Client: My target is CutA, a divalent-cation tolerance protein from Enterobacterales. The site spans helices, nearby loops and some strand residues, and the binder is an antibody Fv.

Target: MSDRPVCDVVVILCTAPDESCAQRLAKLLLEMQLAACVTLLPGAQSLYYWEGRLEQQTEVQMLIKSDISHQQALLAHLKHHHPYETPELLVLPVVGGDSDYLTWLNASLR

Starting Fv: VH: QVQLQESGPGLVKPSQTLSLTCSFSGFPLRRYKQYIGWIRQPSGKGLEWLAHILNSGTAYYNPSLKSRLTISKDTSKNQVSLKITSVTAADTAVYFCAHSGIDGVAFAYWGQGTLVTVSS VL: DIQMTQSTSSLSASVGDRVTITCRASQSIAFFLNWYQQKPGKAVKLLIYYADELESGVPSRFSGSGSGTDYTLTISSLQQEDFATYFCQQDLGVPYTFGQGTKLEIK

Here is the predicted structure of the unmutated complex.
């Protein structure tokens, strides 16, 4: 069975260098009503190669709940205000969920 | 040690192009954004942001002066330049360059400023 | 454009006083508010960024607070070296804009 997405909800993944930064970015998105909810997961370890060296950073993983119609503005504000030159900005489509939660999420967006 | 130094002409005649250069050092490369901007202060007045340029080359301009401003960088010389065309007496000010610093926010480091007078 | 207003242009206080300098934005700036100190003959100094974050090397007597459109810089116990002009600045959006400045004069 191949279903269309039941909703236009997305989760955006974005990492921040510390909790203070993550909270500032989350408050910006919520105040602008570009996100319904932002979940912050401190203690993330990010490993990657940068200029040929293996880097390891302690970061905060942000899980940003929004929808397709707000996605472009959300990504633009995150990129502009993020302290990293090239921040993690990944969009994950939501293929389904609890109807009451999804209804609340859509109603929280402007 | 962090250093920022403005260089400019001192005196410019009306309608000419004002060229400013910011020489900088002591800012280690980081994953964080780094940018250098220009802020000016006319005598007895407040601060006015003019433009800034990121290490990536992306530039932002004050819309009220945008058609007259060009900001550019020369990575090999650690220099950022600002040009202001068609100057008038209203462009008389102290011009500061400023660097974002380690967190990629605000203007954490400022030069001493250079006075530019527009007079015939 | 976002306009920044510092309604007090000059303020007098004595050493040891608690001083509060206010700044108002024409629209919400979501904590994207910085404070700078300018002294004659010295480079401008960043004190506070993101409304309440203390820049490295700045004495702990300086603090920032506020939300939405209204922000404050507080000096908890004024020192002789705090005689300066203080500017707020928003960096939520281009053009970045500054308040007019508040000159702090020590009695």
């Amino acid at each position: 069975m191949s279903d269309r997405p039941v909703c236009d909800v997305v989760v955006i993944l974005c990492t921040a260098p510390d909790e203070s930064c993550a909270q500032r970015l989350a408050k910006l998105l919520l105040e602008m009503q570009l996100a319904a909810c932002v979940t912050l997961l401190p203690g993330a370890q990010s490993l990657y190669y940068w200029e040929g060296r293996l880097e390891q950073q302690t970061e905060v993983q942000m899980l940003i709940k929004s929808d397709i119609s707000h996605q472009q503005a959300l990504l633009a504000h995150l990129k502009h205000h993020h302290p990293y030159e090239t921040p993690e900005l990944l969009v994950l489509p939501v293929v389904g969920g609890d109807s009451d939660y999804l209804t609340w999420l859509n109603a929280s967006l402007r | 040690q962090v250093q920022l130094q403005e260089s400019g002409p001192g005196l410019v005649k009306p309608s000419q192009t004002l060229s400013l250069t910011c020489s900088f050092s002591g800012f280690p490369l980081r994953r964080y954004k780094q940018y250098i901007g220009w802020i000016r202060q006319p005598s007895g007045k407040g601060l006015e942001w003019l433009a800034h340029i990121l290490n990536s080359g992306t530039a932002y301009y004050n819309p009220s002066l945008k058609s007259r401003l060009t900001i550019s960088k020369d990575t090999s010389k650690n220099q950022v330049s600002l040009k202001i065309t068609s100057v008038t007496a209203a462009d008389t000010a102290v011009y500061f360059c400023a660097h974002s610093g380690i967190d990629g926010v605000a203007f954490a480091y400022w030069g001493q400023g250079t006075l530019v007078t527009v007079s015939s | 454009d976002i306009q920044m207003t510092q309604s007090t242009s000059s303020l007098s206080a004595s050493v040891g006083d608690r001083v509060t300098i206010t700044c108002r934005a024409s629209q919400s700036i979501a904590f994207f508010l910085n404070w700078y100190q300018q002294k004659p003959g010295k480079a401008v100094k960043l004190l506070i960024y993101y409304a309440d974050e203390l820049e490295s090397g700045v004495p702990s007597r300086f603090s920032g607070s506020g939300s939405g459109t209204d922000y404050t810089l507080t000096i908890s116990s004024l020192q002789q070296e705090d005689f300066a002009t203080y500017f707020c600045q928003q960096d939520l959006g281009v053009p970045y804009t500054f308040g007019q400045g508040t000159k702090l004069e020590i009695k």

Consultant: All structures and outcomes here are model predictions, not measurements. Numbering is sequential along each chain. Each trial is compared with the parent sequence, the best design so far.

Client: What does heavy-chain R31G + Y35R do to the interaction?

Consultant: Nothing notable; it is predicted to hold. Heavy-chain Arg31, in CDR-H1, hydrogen-bonds to target Tyr48, rests against Tyr48 and Tyr84, and pairs with Glu59. Glycine keeps only the backbone hydrogen bond to target Glu85, and the new Arg35 just grazes target His80. Gains elsewhere, including a salt bridge from heavy-chain Arg30 to target Glu51, may compensate. The parent sequence stays.

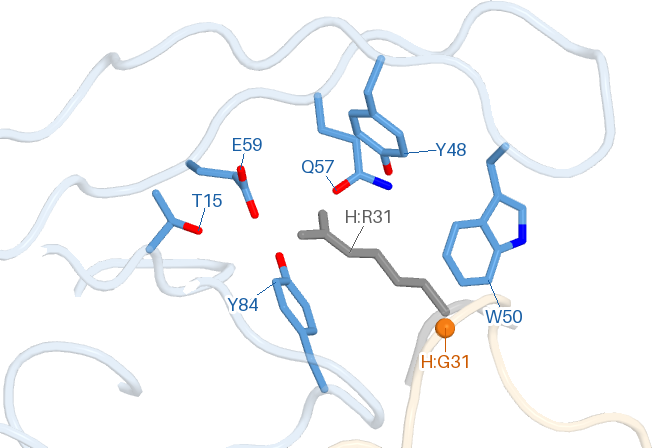
Heavy-chain R31G near target Tyr48, Glu59 and Tyr84, with the old side chain gray, the new orange and target residues blue. Only one of the repeated predictions is pictured each time, with dashes for its possible hydrogen bonds; the text counts only contacts that most of the models share.

Client: Does heavy-chain R31G + T58S with light-chain F32A improve, impair or maintain binding?

Consultant: It likely improves predicted binding, and all three mutations carry forward. Gly31 again keeps only its backbone bond, and position 58 makes no lasting contact either way. Light-chain Ala32 gives up packing against target Leu28 and His81. However, heavy-chain Arg30 and Asp103 gain salt bridges to target Glu51 and Arg24 respectively. Smaller side chains may let the loops settle differently, but no mutation can be credited alone.

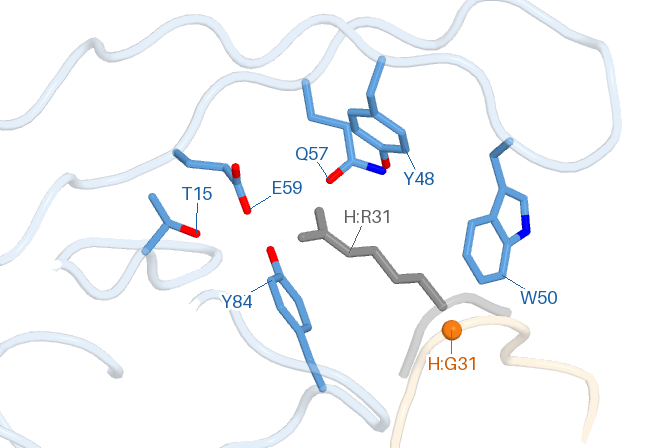
Heavy-chain R31G near target Tyr48, Trp50, Glu59 and Tyr84.

Client: Does heavy-chain Y32P with light-chain S28G weaken or strengthen the association?

Consultant: It weakens it greatly in the prediction, leaving no reliable pose. Heavy-chain Tyr32 lies against target Pro83 and Tyr84, while light-chain Ser28 only brushes target Glu31. Proline removes the aromatic ring and may distort CDR-H1, making it the likelier cause.

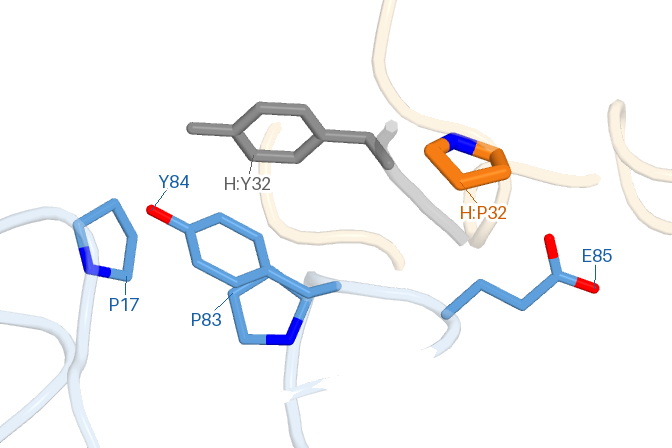
Heavy-chain Y32P near target Pro17, Pro83 and Tyr84.

Client: Which way does binding move with heavy-chain Y32V + K33I and light-chain Y96Q?

Consultant: Steeply downward, by prediction, and the Fv cannot be placed with confidence. In the parent sequence, heavy-chain Lys33 hydrogen-bonds to the backbone of target Lys79, His80 and His82 at a helix end, which isoleucine's side chain cannot do. The Tyr32 ring also goes, as does light-chain Tyr96, which packs against and hydrogen-bonds to target His80. Any of these losses could matter.

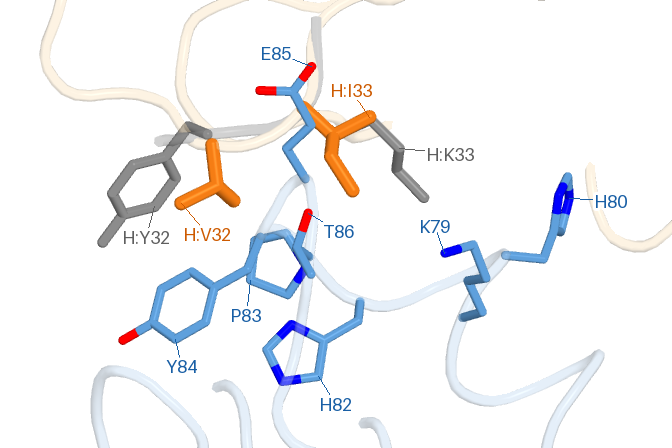
Heavy-chain Y32V + K33I laid onto the earlier pose, near target Lys79, His80, His82 and Pro83.

Client: Any binding benefit from heavy-chain Y32E + D103L?

Consultant: None. It is a large predicted liability, with no dependable pose. Glutamate puts a charge where Tyr32 meets target Pro83 and Tyr84, and leucine cannot replace the salt bridge from Asp103, in CDR-H3, to target Arg24. Their effects cannot be separated.

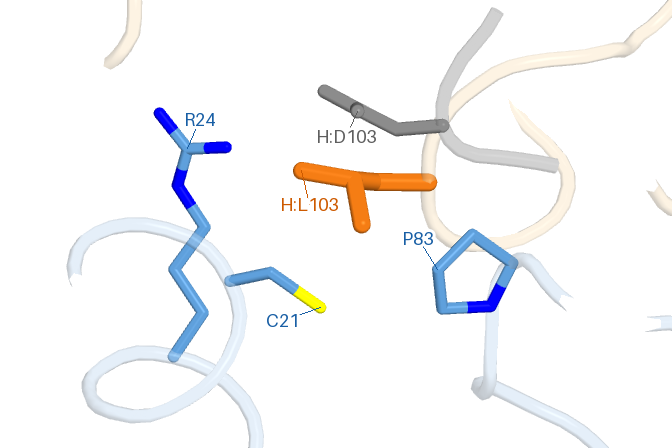
Heavy-chain D103L near target Cys21, Arg24 and Pro83.

Client: What does light-chain E53W + Y96Q do to the interaction?

Consultant: It loosens the modelled interaction greatly. Glu53, in CDR-L2, lies against target Arg24 and pairs with its charge, whereas neutral tryptophan rests on target Ser20. In CDR-L3, Gln96 keeps neither the tyrosine's packing nor its hydrogen bond with target His80. Both losses plausibly contribute.

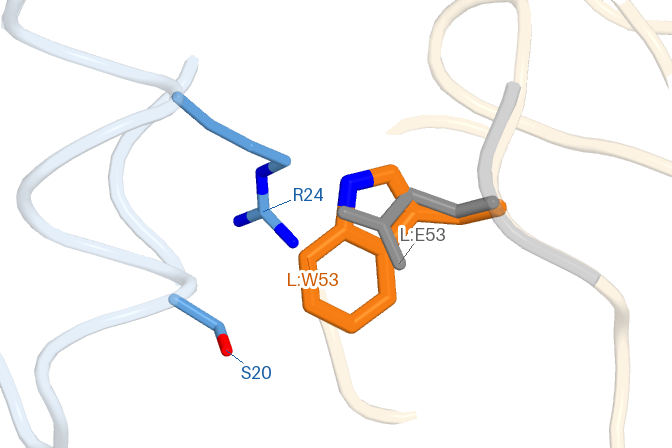
Light-chain E53W near target Ser20 and Arg24.

Client: What is your estimate for light-chain Y50L + Y96F?

Consultant: It is expected to impair binding severely, and no trustworthy pose emerges. Tyr50 lies along target Arg24 and Leu28 and hydrogen-bonds to their backbone, while Tyr96 bonds to target His80. Both replacements lack a hydroxyl, suggesting that hydrophobic bulk alone is insufficient at one or both positions.

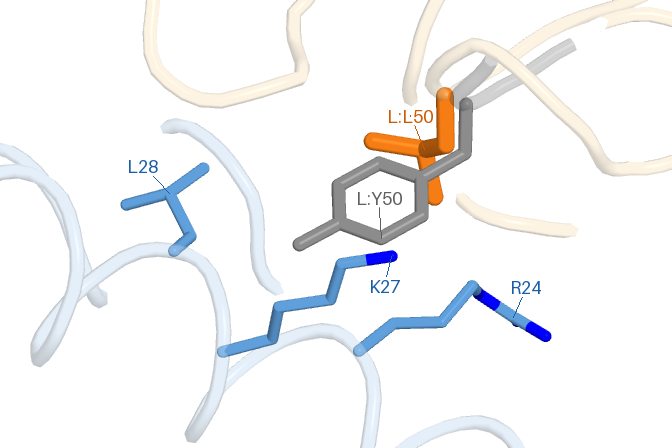
Light-chain Y50L near target Arg24, Lys27 and Leu28.

Client: Does heavy-chain G31K + K33L weaken or strengthen the association?

Consultant: It sharply weakens the predicted association, leaving the pose uncertain. Position 31 bonds to target Glu85 through its backbone and accommodates arginine in the starting design, so lysine there seems the lesser problem. Suspicion falls on Leu33, which lacks the amine that reaches the target's backbone carbonyls.

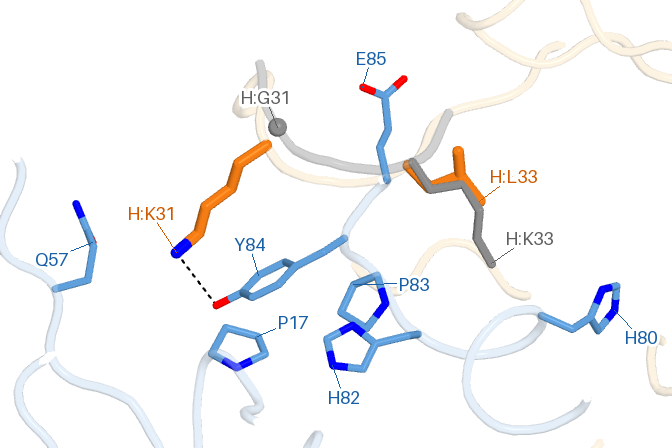
Heavy-chain G31K + K33L near target His80, His82, Pro83 and Glu85.

Client: In which direction does heavy-chain N55H with light-chain E53Y take binding?

Consultant: Downward: computed binding deteriorates. Heavy-chain His55 loses only a marginal contact with target Glu85. Light-chain Tyr53 still lies against target Arg24 and adds packing and a hydrogen bond at Ser20, but these apparently do not repay the lost salt bridge.

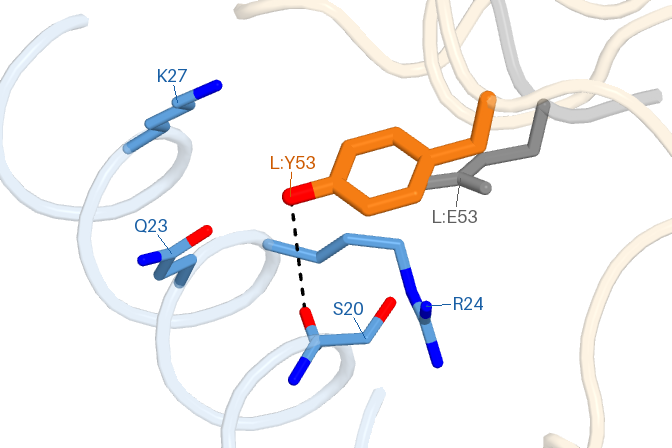
Light-chain E53Y near target Ser20 and Arg24.

Client: Any benefit from heavy-chain Q34R + I102L?

Consultant: Yes, a predicted benefit, and both join the parent sequence. Position 34 has no stable target contact before or after, position 102 still just skims target Pro83, and heavy-chain Arg30 loses its salt bridge to target Glu51. The contacts do not explain this gain.

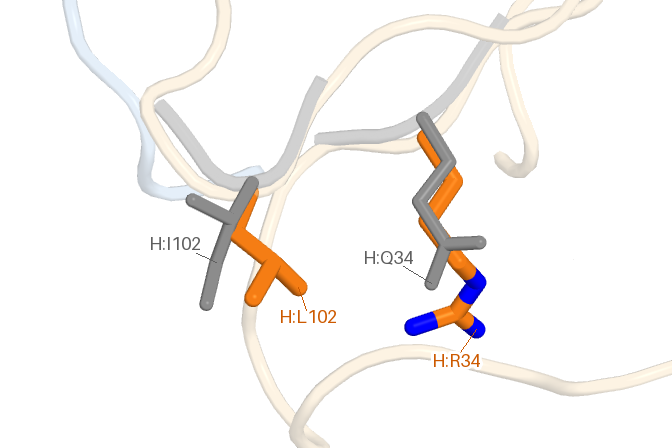
Heavy-chain Q34R + I102L, with no target residue close enough to draw.

Client: How does heavy-chain G104Y with light-chain Y96F affect the interaction?

Consultant: It loosens it in the model. Light-chain Phe96 keeps the packing against target His80 but loses the hydrogen bond. Heavy-chain position 104 goes from brushing target Pro83 to brushing Arg24, and light-chain Glu53 loses its salt bridge to that arginine. Either the missing hydroxyl or the added bulk could be responsible.

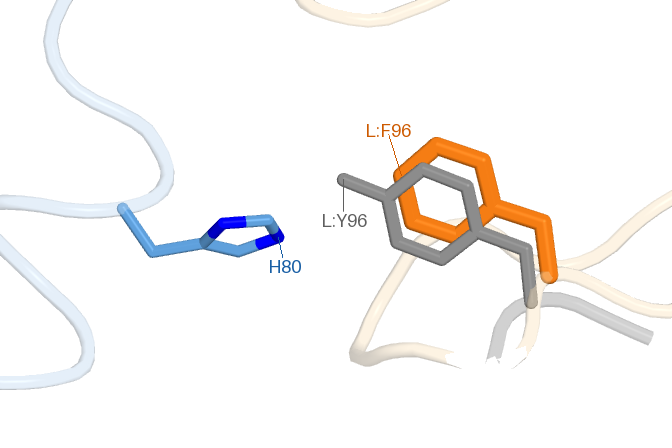
Light-chain Y96F beside target His80.

Client: Does heavy-chain Y32F with light-chain A32S improve, impair or maintain binding?

Consultant: It likely impairs it, going by the prediction. Heavy-chain Phe32 still sits against target Pro83 and Tyr84, and light-chain Ser32 adds only a faint touch on target Leu28, while light-chain Tyr50 stops packing there. That loss may matter, but the contacts give no clear cause.

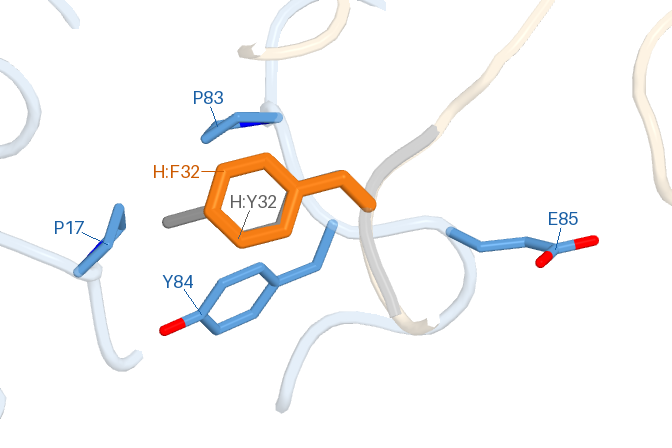
Heavy-chain Y32F near target Pro17, Pro83 and Tyr84.

Client: Is the association weaker or stronger with heavy-chain R30P + R34Q and light-chain G93V?

Consultant: Weaker, as modelled. Heavy-chain Pro30 loses glancing contacts with target Trp50 and Glu51, and light-chain Val93 gains one with target His77. Position 34 still has no lasting contact, though reverting it undoes part of an earlier favorable pair. Altered loop shape is possible, but such small contact changes settle little.

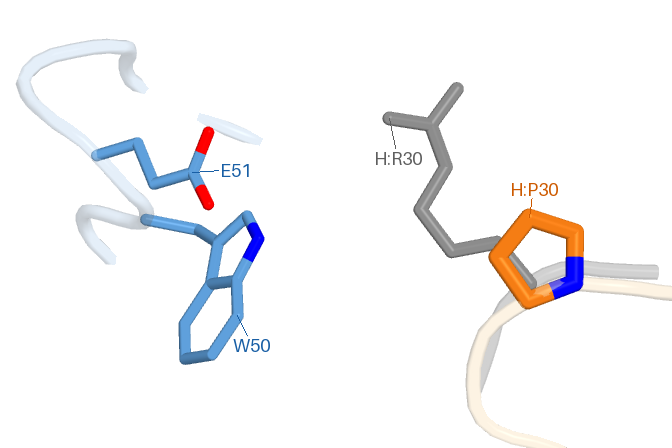
Heavy-chain R30P near target Trp50 and Glu51.

Client: Which way does binding go with heavy-chain L29R + Y35R?

Consultant: Upward: predicted binding improves, and both mutations are kept. Tyr35 has no stable contact, whereas the longer Arg35 hydrogen-bonds to the backbone of target His80. Position 29 stays off the interface. The new bond may help, but Y35R only grazes His80 in the first trial, which shows no gain, so Arg29 or the other accumulated mutations may matter too.

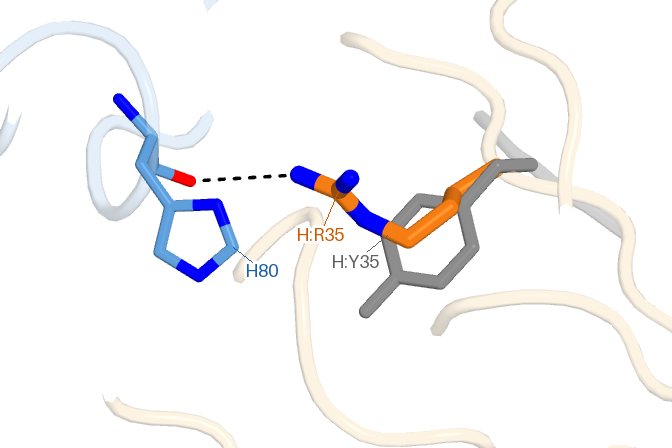
Heavy-chain Y35R beside target His80.

Client: Any benefit from heavy-chain G31L + V105N?

Consultant: None; it is a predicted liability. Leu31 keeps the backbone bond and adds packing against target Tyr48, Trp50, Gln57 and Tyr84. Asn105 swaps valine's packing against target His80 and His81 for hydrogen bonds, while heavy-chain Arg35 loses its bond to His80. Asparagine may compete with that arginine, or leucine may shift CDR-H1.

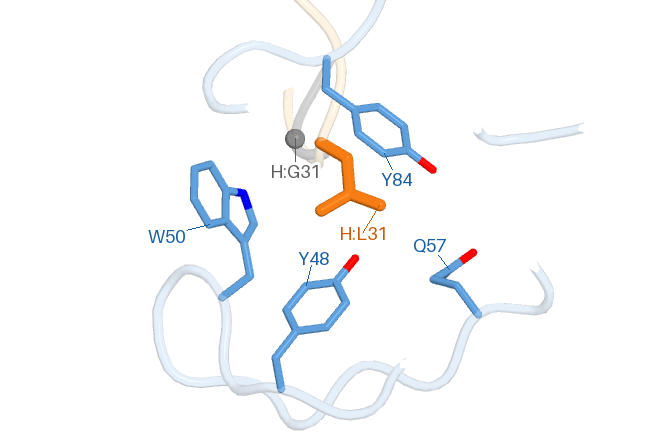
Heavy-chain G31L near target Tyr48, Trp50, Gln57 and Tyr84.

Client: Which design is best overall?

Consultant: The one with heavy-chain L29R + R31G + Q34R + Y35R + T58S + I102L and light-chain F32A. It is predicted to bind far better than the start, with a confidently modelled interface.

Final Fv: VH: QVQLQESGPGLVKPSQTLSLTCSFSGFPRRGYKRRIGWIRQPSGKGLEWLAHILNSGSAYYNPSLKSRLTISKDTSKNQVSLKITSVTAADTAVYFCAHSGLDGVAFAYWGQGTLVTVSS VL: DIQMTQSTSSLSASVGDRVTITCRASQSIAFALNWYQQKPGKAVKLLIYYADELESGVPSRFSGSGSGTDYTLTISSLQQEDFATYFCQQDLGVPYTFGQGTKLEIK

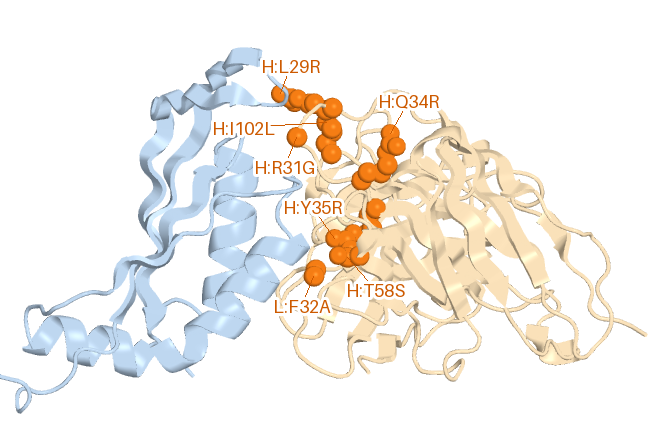
The final complex, with the target pale blue, the binder pale orange and side chains that differ from the start as orange spheres.

Client: So what does this target want from a binder?

Consultant: Along target Lys79 to Glu85, the predictions favor heavy-chain Lys33 and Arg35 as long donors to the backbone, Tyr32 against target Pro83 and Tyr84, and nonpolar Val105 against target His80 and His81. Glycine suffices at heavy-chain position 31. Light-chain Tyr96 also meets target His80, though only by packing in the final model, where heavy-chain Arg30 again pairs with target Glu51.

On the helix bearing target Arg24 and Leu28, they favor light-chain Tyr50 for packing and hydrogen bonding, and acidic Glu53 for the salt bridge.

They disfavor variants that make heavy-chain Lys33 hydrophobic, replace those tyrosines, remove the light-chain Glu53 charge or add proline to CDR-H1, and extra contacts alone do not ensure a gain. Because every trial combines mutations, these single-position preferences remain inferences.